User: A tryptophan sits among arginines and lysines on a helix of my target, a SHOCT domain-containing protein from Actinomycetota. What suits this site?

Target: MGLFNKNPEASNDRREEWSRKKHDKAREKLLKKGVDLDGCLLLDDSIDDGSYEYLLIFQDRVEYISMTVIGRLGKGVEIIPISQISSVSTKKKLGVFEIVQITSSGRVIEFKSDPYNAPKLKSKILELKNATTTETSDSHLPDPSEQLVKLSDLHKAGIITDEEFSAKKAELLKRI

Starting nanobody: EVQLVESGGGLVQAGGSLRLSCVASGINVGDDMLAWYRQPPGNERDWVATIFFESIDYADSVKGRFTVSRDNAKNTLYLQMNSLEPEDTATYYCWDELNKIWGQGTLVTVSS

Modelled complex:
Amino acid sequence: MGLFNKNPEASNDRREEWSRKKHDKAREKLLKKGVDLDGCLLLDDSIDDGSYEYLLIFQDRVEYISMTVIGRLGKGVEIIPISQISSVSTKKKLGVFEIVQITSSGRVIEFKSDPYNAPKLKSKILELKNATTTETSDSHLPDPSEQLVKLSDLHKAGIITDEEFSAKKAELLKRI
Amino acid sequence: EVQLVESGGGLVQAGGSLRLSCVASGINVGDDMLAWYRQPPGNERDWVATIFFESIDYADSVKGRFTVSRDNAKNTLYLQMNSLEPEDTATYYCWDELNKIWGQGTLVTVSS
């Protein structure tokens, strides 16, 4: 029969399936390393200069984790409360990459994503920022103690070194 | 088990052409983000081209001379290289973003 239209939604469905498979593999790897993903709403992964990069979005925070191919600390670990994010943007880079930039209190995190996932990451963070702003009656921002527990878990999982853990712990303790 | 096997490299004179193949198993080339990279002797791997569904991007240095295509029935990614220059001499690699897998590479040598 002469059905000739190519359904744009069918093409988006295949891209979504690809993204889902990619993220399922990333979840599997993180869980195998002992990373707690409970409450993770959206994630993405990539590789940059021999390091596996992960951006994890939770209701109240964004987590960035970099690991080497053998599962040790790569470029670093960052945990940023959604309420402290001042902006998020994307910019295209040659090839398959689209950079997600997250700005918080003079810090900038750049996550090397792809053209399909980067807009989704940006939109999700903006959605959460707006929801946080409109819910002012009950602030459930992670306190420094809860962030320290998460940092300790990453250290036990072997994702960060003793030196990185000590540095981030000191940084968090200054905020109390 | 995911594998990528490149072939089609060889020695060619400047101005010539070659077609490289990357035969995939364990993935579908039509559903994945796939790329060509090249590593010139003594240098880092450089990005050449990427295909993701209907989208294809090329590095400026190869745009207009190189063409990426695929054959889903043969599960194969192609790199057609025309107007080759000595600077195109490199080992060419296929890359799969989903599984973070490289092929073994195929050597292209362009003589003046």

Model: Every structure and change in binding here is a computed prediction, with no experimental observation behind it. Numbering is sequential along each chain, with no antibody scheme. The target's Trp18 shares its helix with Arg14, Arg15, Lys21, Lys22 and Lys25. Strands contribute Asp45, Ile47 and Tyr52, and loops add Val96 and Asp114 to Tyr116.

User: The first step mutates the binder with D31Y and M33F in CDR1 and K100T in CDR3. Asp31 pairs with the target's Arg14, Met33 touches Trp18, Val96 and Asp114, and Lys100 pairs with Asp45. What happens?

Model: The variant is predicted to bind worse. Tyr31 hydrogen-bonds to Arg14, Phe33 trades Asp114 for the target's Phe97, and Thr100 no longer reaches Asp45. Losing two salt bridges is the likely cost.

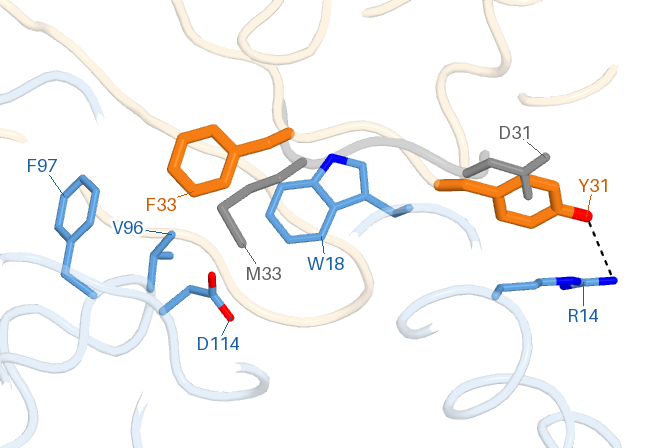
M33F and D31Y near Arg14, Trp18 and Val96, with old side chains gray, new ones orange and target residues blue. Only one of the repeated predictions is pictured each time, with dashes for its possible hydrogen bonds; the discussion ignores those that don't recur across predictions.

User: What about F52L in CDR2 and N99R in CDR3? Phe52 rests on the target's Trp18, and Asn99 hydrogen-bonds to Lys25.

Model: Predicted binding is essentially unchanged, so the parent sequence stays. Leu52 keeps Trp18 and adds Asp114 and Tyr116, while Arg99 gives up the hydrogen bond and lies near the positive Lys21. Gains and losses may cancel.

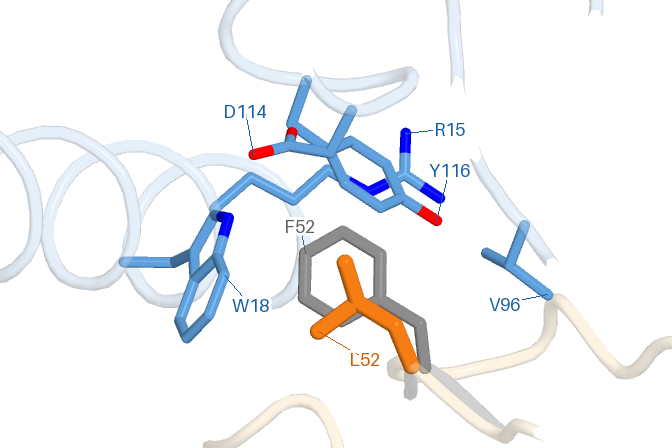
F52L beside the target's Trp18, Asp114 and Tyr116.

User: Next come F53P in CDR2, with W95L and L98V in CDR3. Phe53 covers the target's Arg14 and Arg15, Trp95 meets Ile47, and Leu98 spans Trp18 and the three helix lysines.

Model: This one is predicted to bind worse. The binder shifts, Pro53 loses Arg15, and Val98 loses Trp18 and Lys25, though Leu95 keeps Ile47. The smaller side chains probably cover the helix less well.

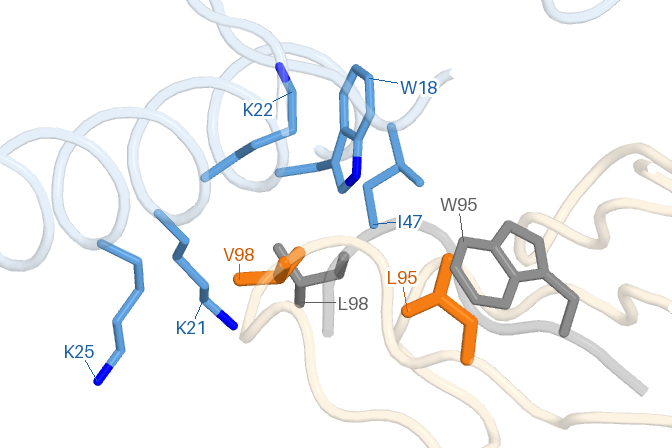
L98V and W95L with the target's Trp18, Lys21, Lys22 and Ile47.

User: And E54N and S55A in CDR2, plus L98F? Glu54 bonds to the target's Ser11 and Arg15, Ser55 has no stable partner, and Leu98 lies against Trp18 and the lysines.

Model: They are predicted to bind far worse. Asn54 has no lasting contact, Ala55 grazes Val96, and Phe98 loses Lys21 and Lys25. The missing salt bridge and a poorly fitting ring could both contribute.

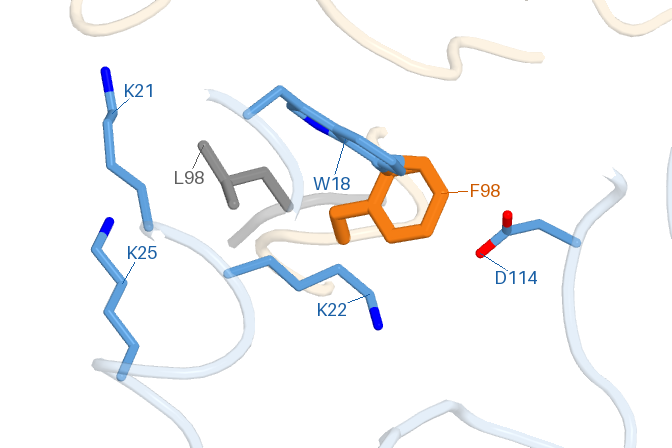
L98F near the target's Trp18, Lys21, Lys22 and Lys25.

User: How about F52W and, in CDR3, E97L? Both old residues touch the target's Trp18, and Glu97 also meets Lys22.

Model: The pair is predicted to bind better and enters the parent sequence. The binder shifts, with Trp52 adding Leu3, Arg15 and Tyr116, and Leu97 contacting Trp18, Val96 and Asp114. Broader nonpolar contact seems to outweigh the salt bridges lost between Asp31 and Arg14 and between Glu54 and Arg15.

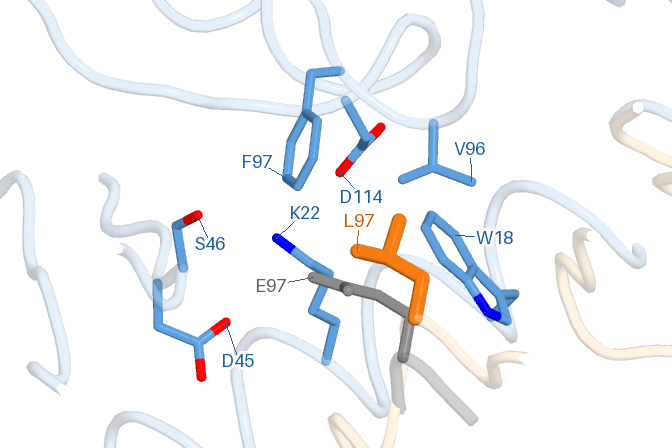
E97L among the target's Trp18, Lys22, Val96 and Asp114.

User: Then F53W, S55R and N99W? Phe53 lies on the target's Arg14 and Arg15, Ser55 now hydrogen-bonds to Arg15 and the N-terminal backbone, and Asn99 to Lys25.

Model: Binding is predicted to be much worse. Trp53 keeps both arginines, but Arg55 moves to Gly95, near the positive Lys92, and Trp99 merely leans on Lys25. The binder shifts and its Leu97 leaves Trp18. Repulsion and lost hydrogen bonds are plausible causes.

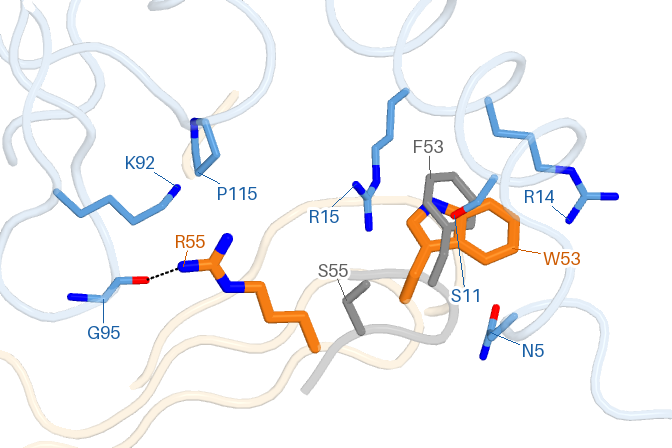
S55R and F53W with the target's Arg14, Arg15, Lys92 and Gly95.

User: What of D32Y and M33L in CDR1? Asp32 only brushes the target's Trp18, while Met33 touches Leu3, Trp18 and Val96.

Model: This step is predicted to bind better, and both mutations carry forward. Tyr32 settles against Trp18, Leu33 keeps Trp18 and Val96, and the binder's Asp31 regains its salt bridge to Arg14. An aromatic ring probably suits the indole better than a carboxylate does.

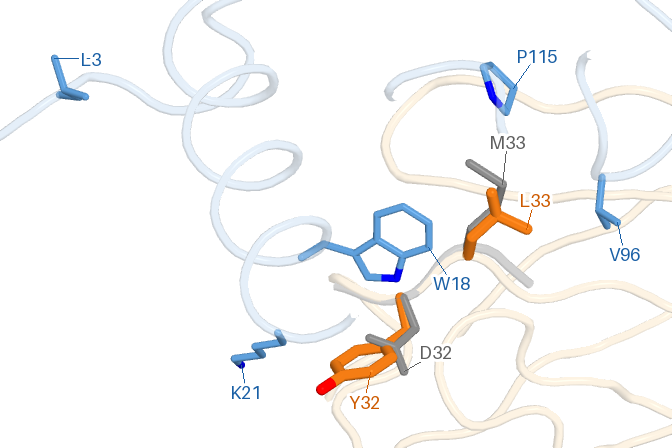
M33L and D32Y around the target's Trp18 and Val96.

User: Suppose we take D31S and N99W, where Asp31 pairs with the target's Arg14 and Asn99 bonds to Lys25.

Model: That is predicted to bind far worse. Ser31 just skims Trp18, and Trp99 touches Lys25 without a hydrogen bond. Two polar links disappear, which may explain the drop.

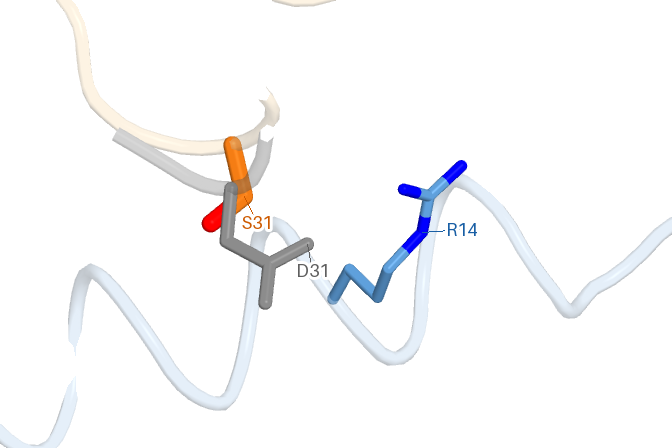
D31S beside the target's Arg14.

User: And E54F with K100R? Glu54 now hardly reaches the target's Ser11 and Arg15. Lys100 pairs with Asp45 and lies along Ser46, Ile47 and Tyr52.

Model: Much worse binding is predicted. Phe54 finds no steady partner. Arg100 keeps Asp45 and Tyr52 and bonds to the Ser51 backbone, but leaves Ser46 and Ile47. The binder's Trp95 also loses Ile47, so charge alone may be insufficient along this strand.

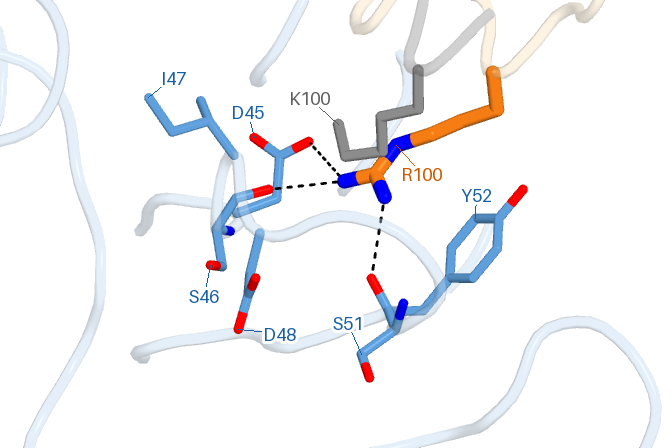
K100R near the target's Asp45, Ile47, Ser51 and Tyr52.

User: What about Y32T, T50Y in CDR2, and W95Y? Tyr32 touches the target's Trp18, Thr50 meets Val96, and Trp95 covers Ile47 and Val96.

Model: The trio is predicted to bind far worse. Thr32 hydrogen-bonds to Trp18 and Tyr50 keeps Val96, but Tyr95 scarcely reaches Ile47. Reduced nonpolar cover of Trp18 and Ile47 is a likely reason.

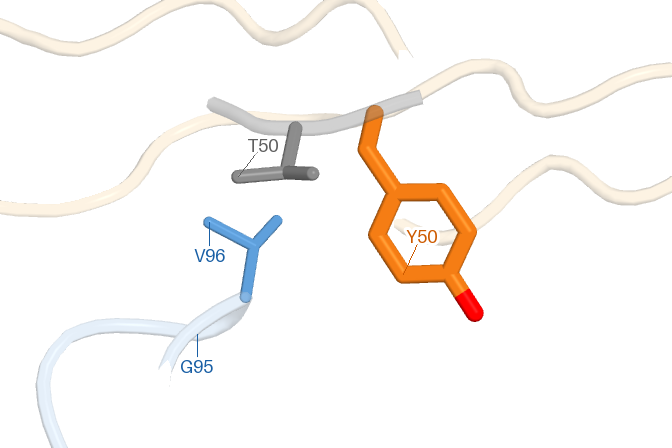
T50Y beside the target's Gly95 and Val96.

User: L33M, W52F and L97E restore starting residues. Leu33 and Leu97 each touch the target's Trp18 and Val96, and Trp52 spans Arg15, Trp18 and Tyr116. How does that fare?

Model: It is predicted to bind worse. Met33 trades Val96 for Asp114, Phe52 retains only Trp18, and Glu97 makes just glancing contacts, including one with Asp45. A carboxylate may sit poorly between nonpolar and acidic neighbors.

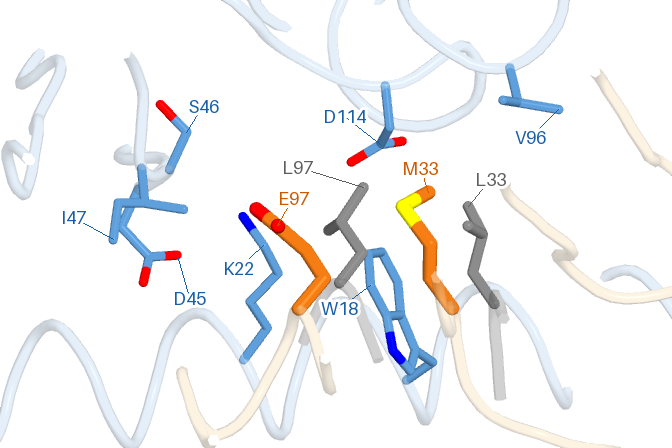
L97E and L33M near the target's Trp18, Asp45, Val96 and Asp114.

User: What do Y32W and L33Y do? Both old residues touch the target's Trp18, and Leu33 also meets Val96.

Model: They are predicted to bind much worse. Trp32 has no stable contact, Tyr33 keeps only Trp18, and the binder shifts, taking its Leu98 off Trp18 and Trp95 off Ile47. The larger rings probably crowd the site.

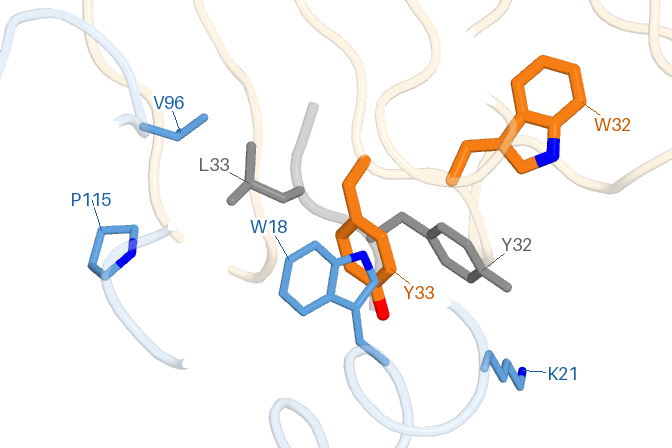
L33Y and Y32W around the target's Trp18 and Val96.

User: And F53Y with L98N? Phe53 covers the target's Arg14 and Arg15, and Leu98 covers Trp18 and the lysines.

Model: The prediction is far worse binding. No reliable arrangement emerges, so contacts cannot explain it. Losing leucine's nonpolar surface is only a guess.

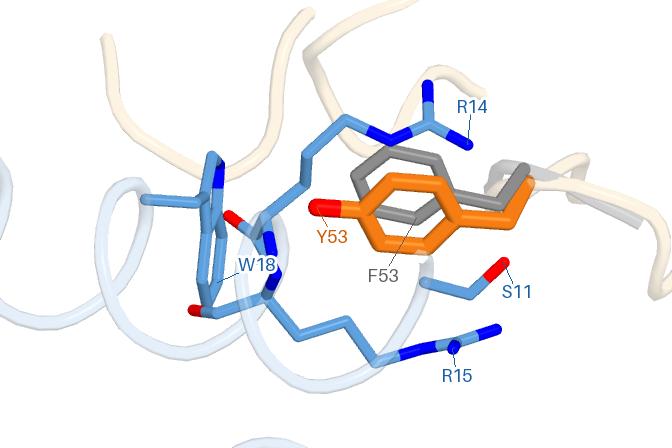
F53Y laid onto the earlier design's pose, near the target's Arg14 and Arg15.

User: How about L33M, W52F and L97V? Leu33 and Leu97 still touch the target's Trp18 and Val96, and Trp52 spans Arg15, Trp18 and Tyr116.

Model: This is predicted to bind better and becomes the parent sequence. Met33 meets Trp18, Asp114 and Pro115, while Phe52 and Val97 keep their predecessors' partners. The earlier reversion differs only in having Glu97, which isolates valine's advantage over glutamate, probably a nonpolar fit between Trp18 and Val96.

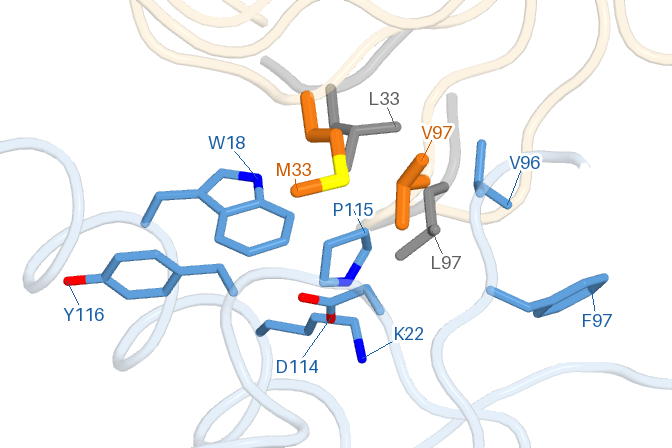
L97V and L33M among the target's Trp18, Val96, Asp114 and Pro115.

User: And F52I with L98W? Phe52 touches the target's Arg15, Trp18 and Tyr116, and Leu98 touches Trp18, Lys21 and Lys22.

Model: The variant is predicted to bind far worse. Its placement is too uncertain to supply a reason, although tryptophan may be too bulky against the helix.

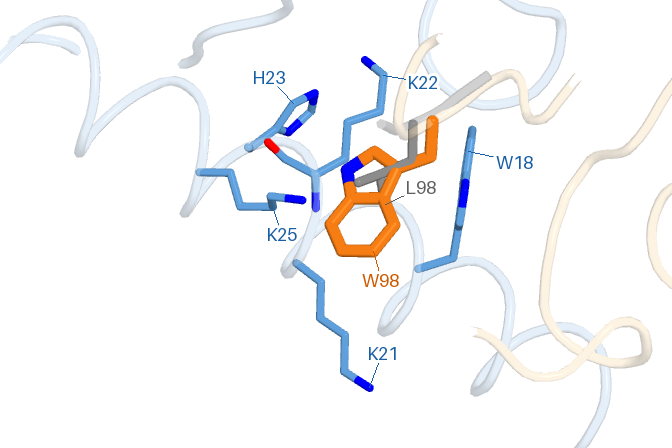
L98W with the target's Trp18, Lys21, Lys22 and Lys25.

User: Which design comes out best, and what does this target want?

Model: The best differs from the start only by D32Y and E97V. It is predicted to bind far better, with a confidently modelled interface.

Final nanobody: EVQLVESGGGLVQAGGSLRLSCVASGINVGDYMLAWYRQPPGNERDWVATIFFESIDYADSVKGRFTVSRDNAKNTLYLQMNSLEPEDTATYYCWDVLNKIWGQGTLVTVSS

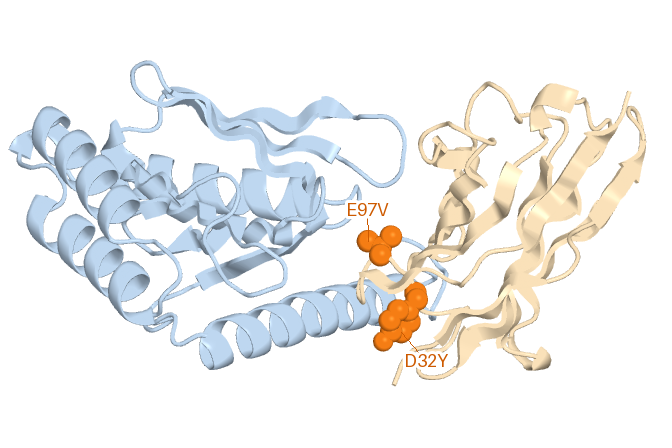
The whole final complex, with the target pale blue, the binder pale orange and side chains that differ from the start as orange spheres.

The predictions favor surrounding the target's Trp18 with nonpolar surface from the binder's Tyr32, Met33, Phe52, Val97 and Leu98. Positions 33 and 52 allow some variation, while 97 prefers a compact aliphatic side chain. Beyond that core, the binder's Phe53 covers the helix arginines, Trp95 covers Ile47, and Thr50 and framework Trp47 meet the Leu94 to Val96 loop. Polar links join the binder's Asp31 to Arg14, Asn99 to Lys25 and Lys100 to Asp45.

The predictions argue against glutamate at 97. More tentatively, since these mutations come in groups, they disfavor replacing Leu98, enlarging Tyr32 and position 33 together, putting tryptophan at 99, and giving up the salt bridges at 31 and 100.